Mutating a minibinder against an archaeal PUA-like domain

An exposed beta-strand edge beside a greasy patch poses a double chemical problem: the backbone needs hydrogen-bond partners, while the neighboring side chains need nonpolar cover. The target here was the RNA-binding PUA-like domain-containing protein annotated as rRNA small subunit methyltransferase F, from the DPANN group, possibly just one domain of it. All structures and binding effects were model predictions, and experiments might show something different.

Target sequence: MGSMMQSLKILNKKEIKKISALLKRQFGFEKSLGYVFLMNNKSRIFLITGAISGIDMANLRINSLGLYFGEISSSQIRLSIEGSQLIGKDSKNIIELDEKEAKEWLGGIDISKKIDSRGFVLLRHKRDFLGCGKAVDNKILNYVPKNRRLRASS

Starting 90-residue binder: MEFIMIKSRDGKTLSRREFTSLEDLLRVIRSGDYSEVKEVTILVIENGKIKDAAIFPLHIDGDEYEVKFGDIPPEIFQRLVVAIAAVLLR

This is the structural model for those sequences.
Amino acid sequence: MGSMMQSLKILNKKEIKKISALLKRQFGFEKSLGYVFLMNNKSRIFLITGAISGIDMANLRINSLGLYFGEISSSQIRLSIEGSQLIGKDSKNIIELDEKEAKEWLGGIDISKKIDSRGFVLLRHKRDFLGCGKAVDNKILNYVPKNRRLRASS
Amino acid sequence: MEFIMIKSRDGKTLSRREFTSLEDLLRVIRSGDYSEVKEVTILVIENGKIKDAAIFPLHIDGDEYEVKFGDIPPEIFQRLVVAIAAVLLR
């Protein structure tokens, strides 16, 4: 039993407050997230709720751990695609992508684009949030996971 | 499907209760007294056999909390964790 069991940290109020501070600093997001925060040993954050009404499990990529929200690294948070969708409409630091750029982005390609922002940004095409990228020089580095990328023939 | 809730401290069982309903279990979790409790174990019973478990060590002094679990149905897992967190993170 013990060797086959997984373990997750249940974040306390102070730890959640630290994450909220990162979201405010990086994305201008200031609303409260009414979820329980779980974290694995790779600092990946999962959000859960007892009420399904807050998250439509049929329309989101949900695993046994809940909604994968993002990963903490070096006093920064890198949001997943689902994380960007959850907070995006109430956030700032949003980079608009045209249709060609959105296809490249979802295909795993960095975006060559002159932008004034540095650090993590949210990507949006029309009304759809497509995840989080990192603005460096004239590029937005792509963090779309390999298993979420569009195939080349799309 | 049935559930067993075990409250324990330093290897000693403080209480053991059986439930035939997840809703009843969740209600008891939320209304329980944990002042003397160091660990809560939830056993998931199917066809009279233990199928899985979720174990919540309660490190109240350090304000540190975790859950250890096996291959438990996701909806059950998430509802259990939320119920326990509601008690621990008041």

The binder's fifth strand paired with target Gln6, Leu8 and Ile10, and its second helix lay across target Val36, Leu38 and Ile48. Each mutant was made from, and compared with, the best design so far, called the template.

I84F was predicted to bind far worse. Binder Ile84, in the second helix, had no stable contact with the target, and the phenylalanine mutant could not be placed reliably. The contacts offered no explanation.

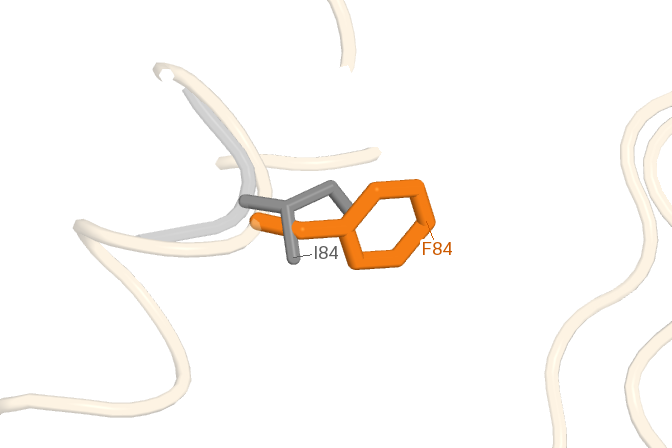
I84F, with no target residue near enough to draw; in the close-ups, old side chains are gray, new ones orange and target residues blue. These views use one predicted model apiece and draw its polar contacts as dashes; some don't hold up in repeat predictions, and the text doesn't count them.

E64N was strongly disfavored by the calculation. Glu64 sat in the binder's pairing strand without a persistent target contact, so it was unclear why swapping its acid for an amide left the binding mode uncertain.

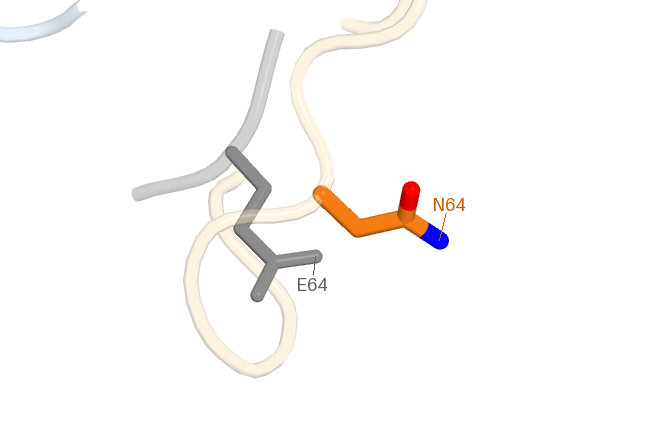
E64N, with no target residue within drawing range.

I55Q+E66T was far inferior by the score. Binder Ile55, in the fourth strand, had rested against target Met5, while Glu66 in the pairing strand only grazed target Ser7 through Ile10. No dependable complex emerged. Polar glutamine may have been a poor partner for methionine, but the two mutations were not separated here.

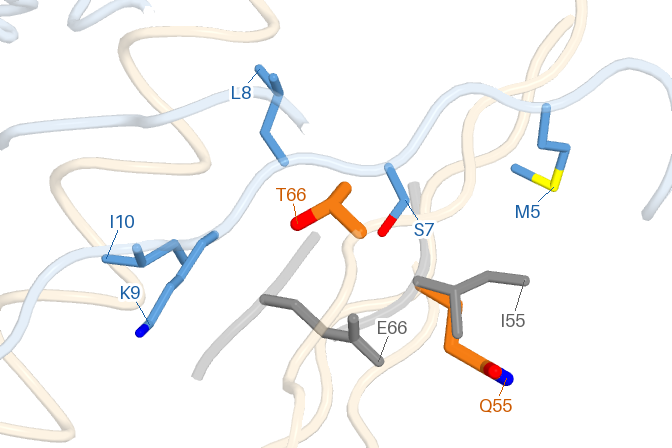
I55Q+E66T overlaid on the template's pose, beside target Met5 and Ser7 through Ile10.

L89W was expected to hurt badly. Binder Leu89, in the terminal loop, had leaned on target Asn12 and made a backbone hydrogen bond with Lys13. With the much larger tryptophan the placement was too uncertain to reveal a cause.

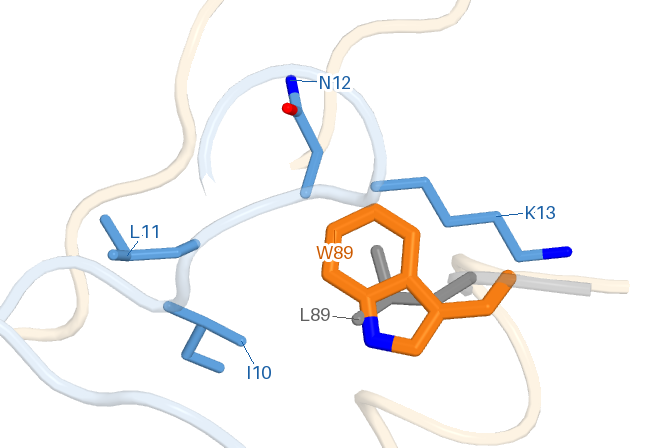
L89W beside target Ile10, Leu11, Asn12 and Lys13.

F69K+R79Y was predicted to diminish binding sharply, and gave no trustworthy arrangement. Binder Phe69 had paired its backbone with target Gln6 and set its ring against Gln6, Leu8 and Leu65, whereas helical Arg79 had no regular contact. A charge among those leucines was the likelier culprit, although R79Y could have contributed.

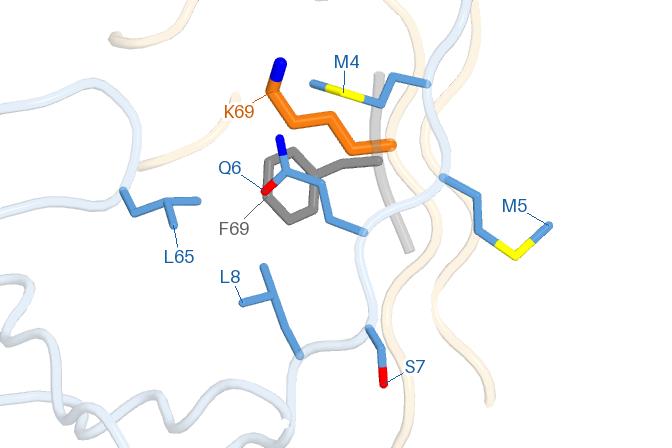
F69K near target Gln6, Leu8 and Leu65.

P57I+V82I was predicted to bind better and became the template. Binder position 57, in the fourth strand, had no sustained target contact as either residue. In the helix, Val82 had touched target Ile48, Thr49 and Gly50, and Ile82 kept the first two. Isoleucine suits a strand better than proline and offers more nonpolar surface than valine, so either mutation might have been responsible.

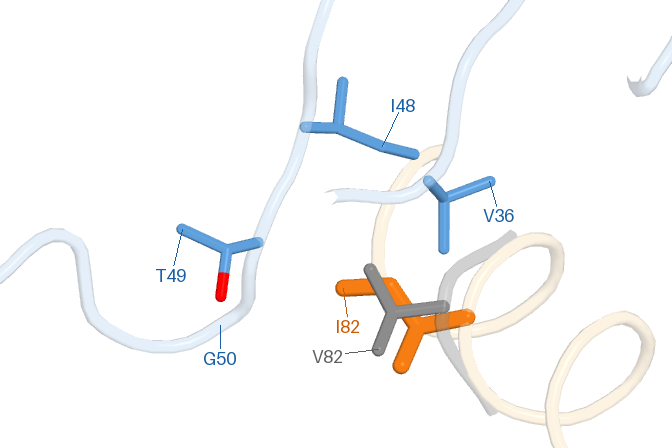
V82I with target Val36, Ile48, Thr49 and Gly50.

E66T alone left the score about level and was not kept. Threonine settled against target Lys9, which the glutamate had only skimmed, and binder Phe77 gained contact with target Leu38. This tolerance cast suspicion on I55Q in the earlier pair, though the template had since changed.

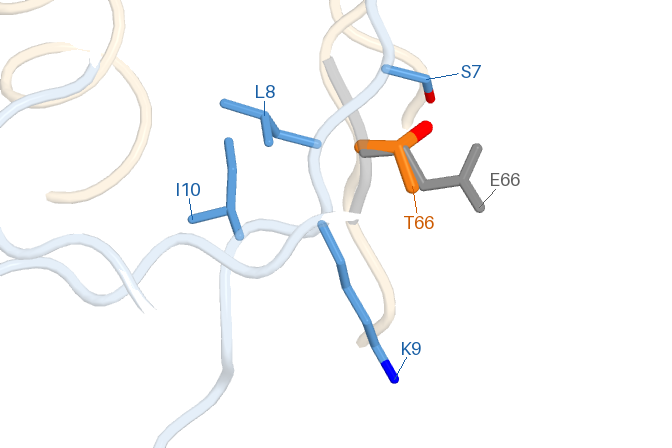
E66T opposite target Ser7, Leu8, Lys9 and Ile10.

Y65N was disfavored by the calculation. Asparagine preserved the binder strand's backbone hydrogen bond with target Ile10 but lost the contact that the tyrosine ring had made with that residue, plausibly leaving it less covered. Nearby, binder Asp63 traded its backbone bond to target Asn12 for a side-chain one and approached the like-charged Glu15, while binder Arg90 lost its bond to target Lys13.

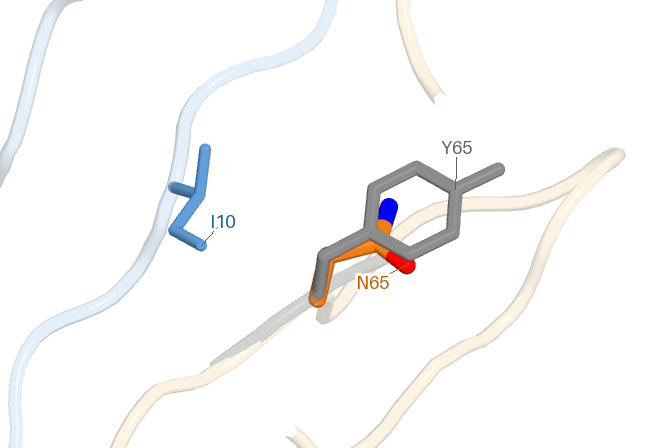
Y65N next to target Ile10.

D63S was predicted to bind worse. In the loop before the binder's pairing strand, serine retained the backbone hydrogen bond to target Asn12 but no longer nestled against it as aspartate had. Binder Glu64 picked up contact with target Lys9. These shifts were small, and aspartate may instead have mattered for the shape of the loop.

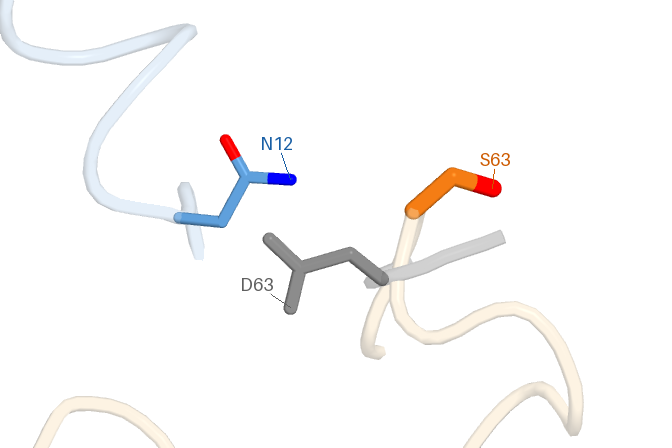
D63S next to target Asn12.

F69L was expected to hurt greatly. Leucine kept the backbone pairing with target Gln6 and still touched Gln6 and Leu8, but fell short of Leu65. New contacts from binder Val67, Lys68 and Phe77 did not compensate. Together with the lysine mutant, this suggested that the position needed the reach and flat face of the ring, beyond simply being nonpolar.

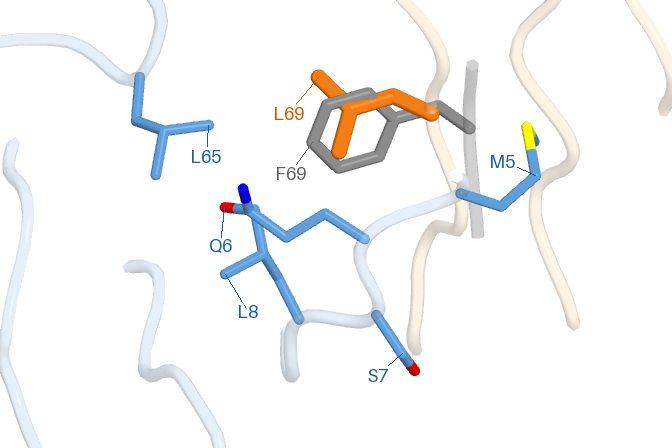
F69L among target Met5, Gln6, Ser7, Leu8 and Leu65.

F56Y+R90S was inferior by the score. Binder Phe56, in the fourth strand, had touched target Ile10, whereas tyrosine merely brushed Met5, and binder Val81 moved against Ile10. At the binder's tail, Ser90 lacked the backbone hydrogen bond that Arg90 had made with target Lys13. The cost could not be assigned to either mutation.

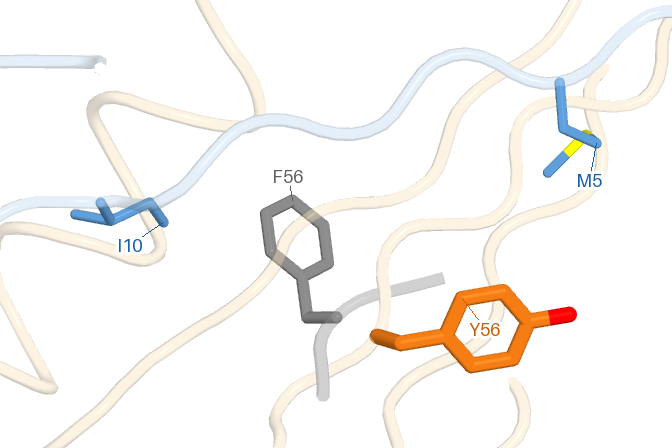
F56Y with target Met5 and Ile10.

K51E was predicted to boost binding and was carried forward into the template. Neither lysine nor glutamate in this binder loop made lasting target contact. Elsewhere, binder Phe77 gained target Leu38 and Val81 gained Ile10, while Glu64 drew near the like-charged target Glu15. Close contacts were lost from binder Phe56 to target Ile10, Asp63 to Asn12 and Ile82 to Thr49, so the first two were apparently dispensable. The charge reversal might have suited this lysine-rich target at long range, but the contacts did not establish that.

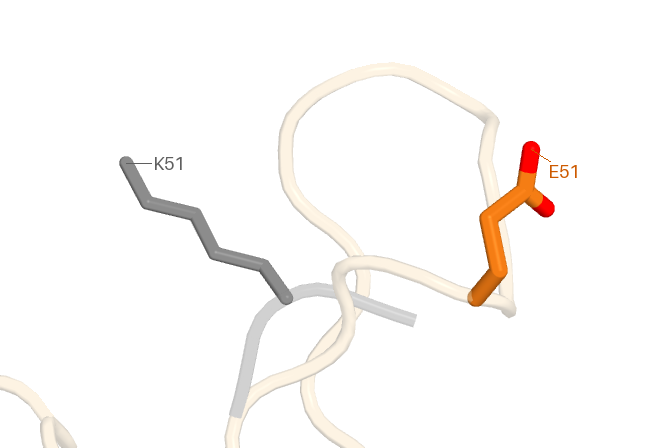
K51E, with the earlier binder overlaid on the mutant's pose and no target residue close enough to show.

With E66I, the binder was predicted to bind much worse. In this template, Glu66 hydrogen-bonded to target Ser7. Isoleucine instead touched target Ile10 and paired its backbone with Leu8, the template's partner for binder Val67. Binder Tyr65 lost its backbone bond to Ile10, and Asp63 left Asn12 for a salt bridge with target Lys9. The strand appeared to have slipped out of register, perhaps to bury the new greasy side chain. Branching alone was an unlikely cause, since threonine had been tolerated.

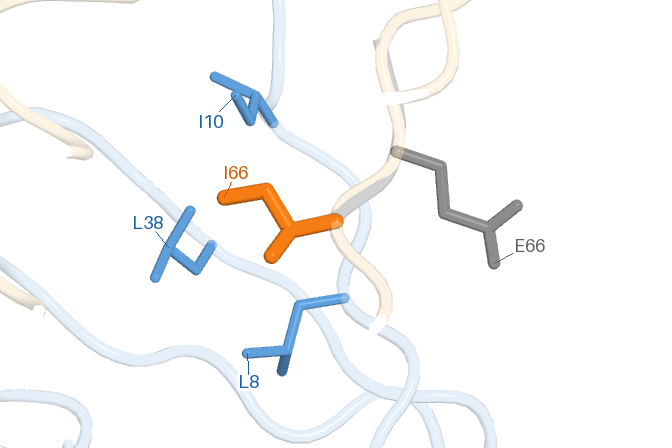
E66I, with the earlier binder overlaid on the mutant's pose, near target Leu8, Ile10 and Leu38.

E66D+V67I made no appreciable difference to the score, so the template stayed. The shorter Asp66 lost the hydrogen bond to target Ser7 and only grazed Leu8 and Lys9. Ile67 reproduced valine's backbone pairing with Leu8 and its contacts with Leu8 and Ile10. Preserving the polar and nonpolar alternation along the binder strand seemed sufficient.

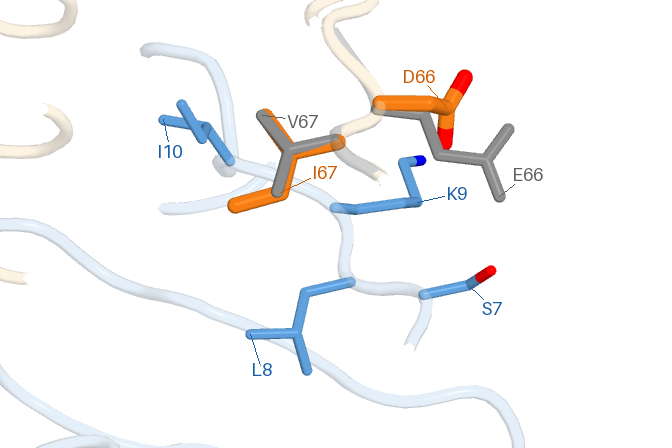
E66D+V67I across from target Ser7, Leu8, Lys9 and Ile10.

E64N, applied to this template, was neutral in the calculation and was set aside. It removed the binder acid near target Glu15, leaving an amide in faint contact with Lys9, Asn12 and Glu15. Any relief of repulsion went unrewarded, and the mutation's earlier penalty evidently depended on the design around it.

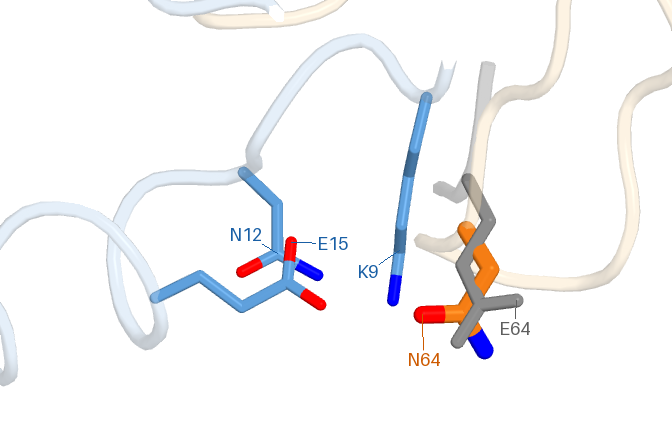
E64N near target Lys9, Asn12 and Glu15.

L89W on the same template was expected neither to help nor to hurt, and was not adopted. Where leucine had touched target Asn12, tryptophan lay against Lys13, Ile16 and Val36, hydrogen-bonded to the Leu11 backbone and made a backbone bond with Lys13. Binder Arg90 lost its own bond to Lys13. The ring could therefore fit, despite its earlier result, but the added contacts brought no predicted gain.

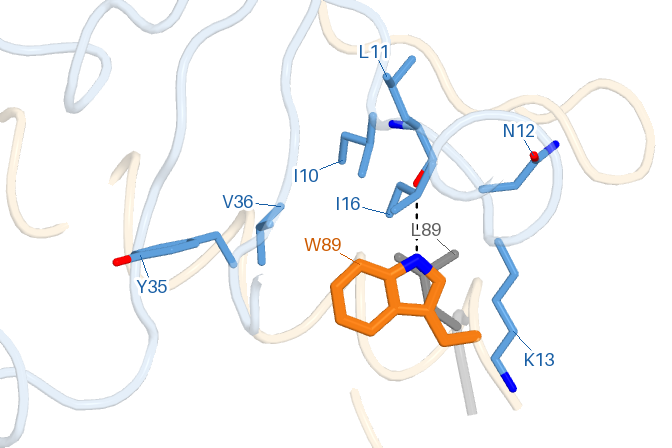
L89W among target Leu11, Asn12, Lys13, Ile16 and Val36.

S31E left predicted binding essentially unchanged and was not retained. This position in the binder's first helix had no steady contact before or after, although binder Ile82 regained target Gly50. Extra negative charge was thus not favored everywhere.

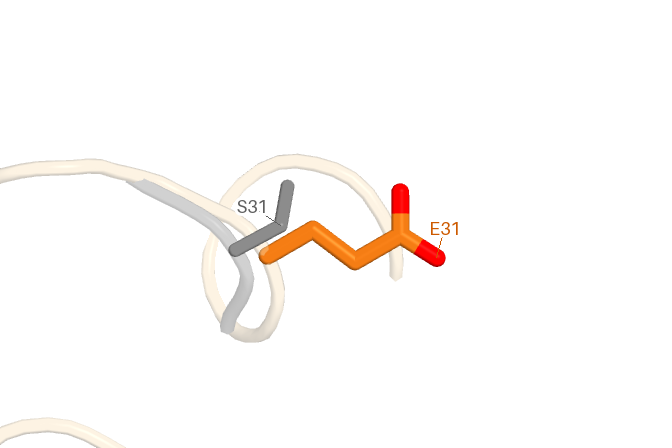
S31E, with no target residue near enough to appear.

The best design overall carried K51E+P57I+V82I. It was predicted to bind better than the starting design, with a confidently modelled interface.

Final sequence: MEFIMIKSRDGKTLSRREFTSLEDLLRVIRSGDYSEVKEVTILVIENGKIEDAAIFILHIDGDEYEVKFGDIPPEIFQRLVIAIAAVLLR

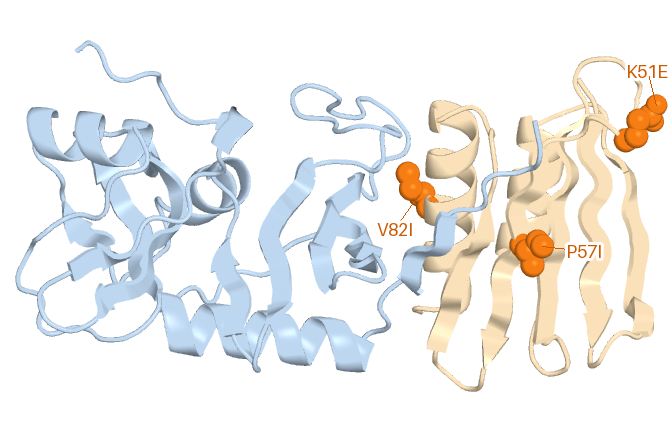
The whole final complex, with the target pale blue, the binder pale orange and side chains that differ from the start as orange spheres.

For this target, the predictions favored a strand held in register, with binder Tyr65, Val67 and Phe69 backbone-paired to target Ile10, Leu8 and Gln6. They preferred tyrosine to asparagine at 65, valine or isoleucine at 67, a polar residue at 66, and a phenylalanine at 69 that reached target Leu65. Binder Asp63 and Arg90 added backbone bonds to target Asn12 and Lys13. In the helix, nonpolar Phe77, Val81, Ile82 and Ala85 covered target Leu8, Ile10, Val36, Leu38, Ile48 and Leu65, while Gln78 hydrogen-bonded to the target Ser64 backbone. Away from the interface, glutamate was favored at binder position 51, and Ile57 was supported only together with Ile82.

The calculations argued against shrinking binder positions 63, 65 or 69 and against a greasy side chain at 66. Phenylalanine at 84 was also disfavored, but only the starting design was tested with it, and the repeats at 64 and 89 showed that such penalties could vanish on another template.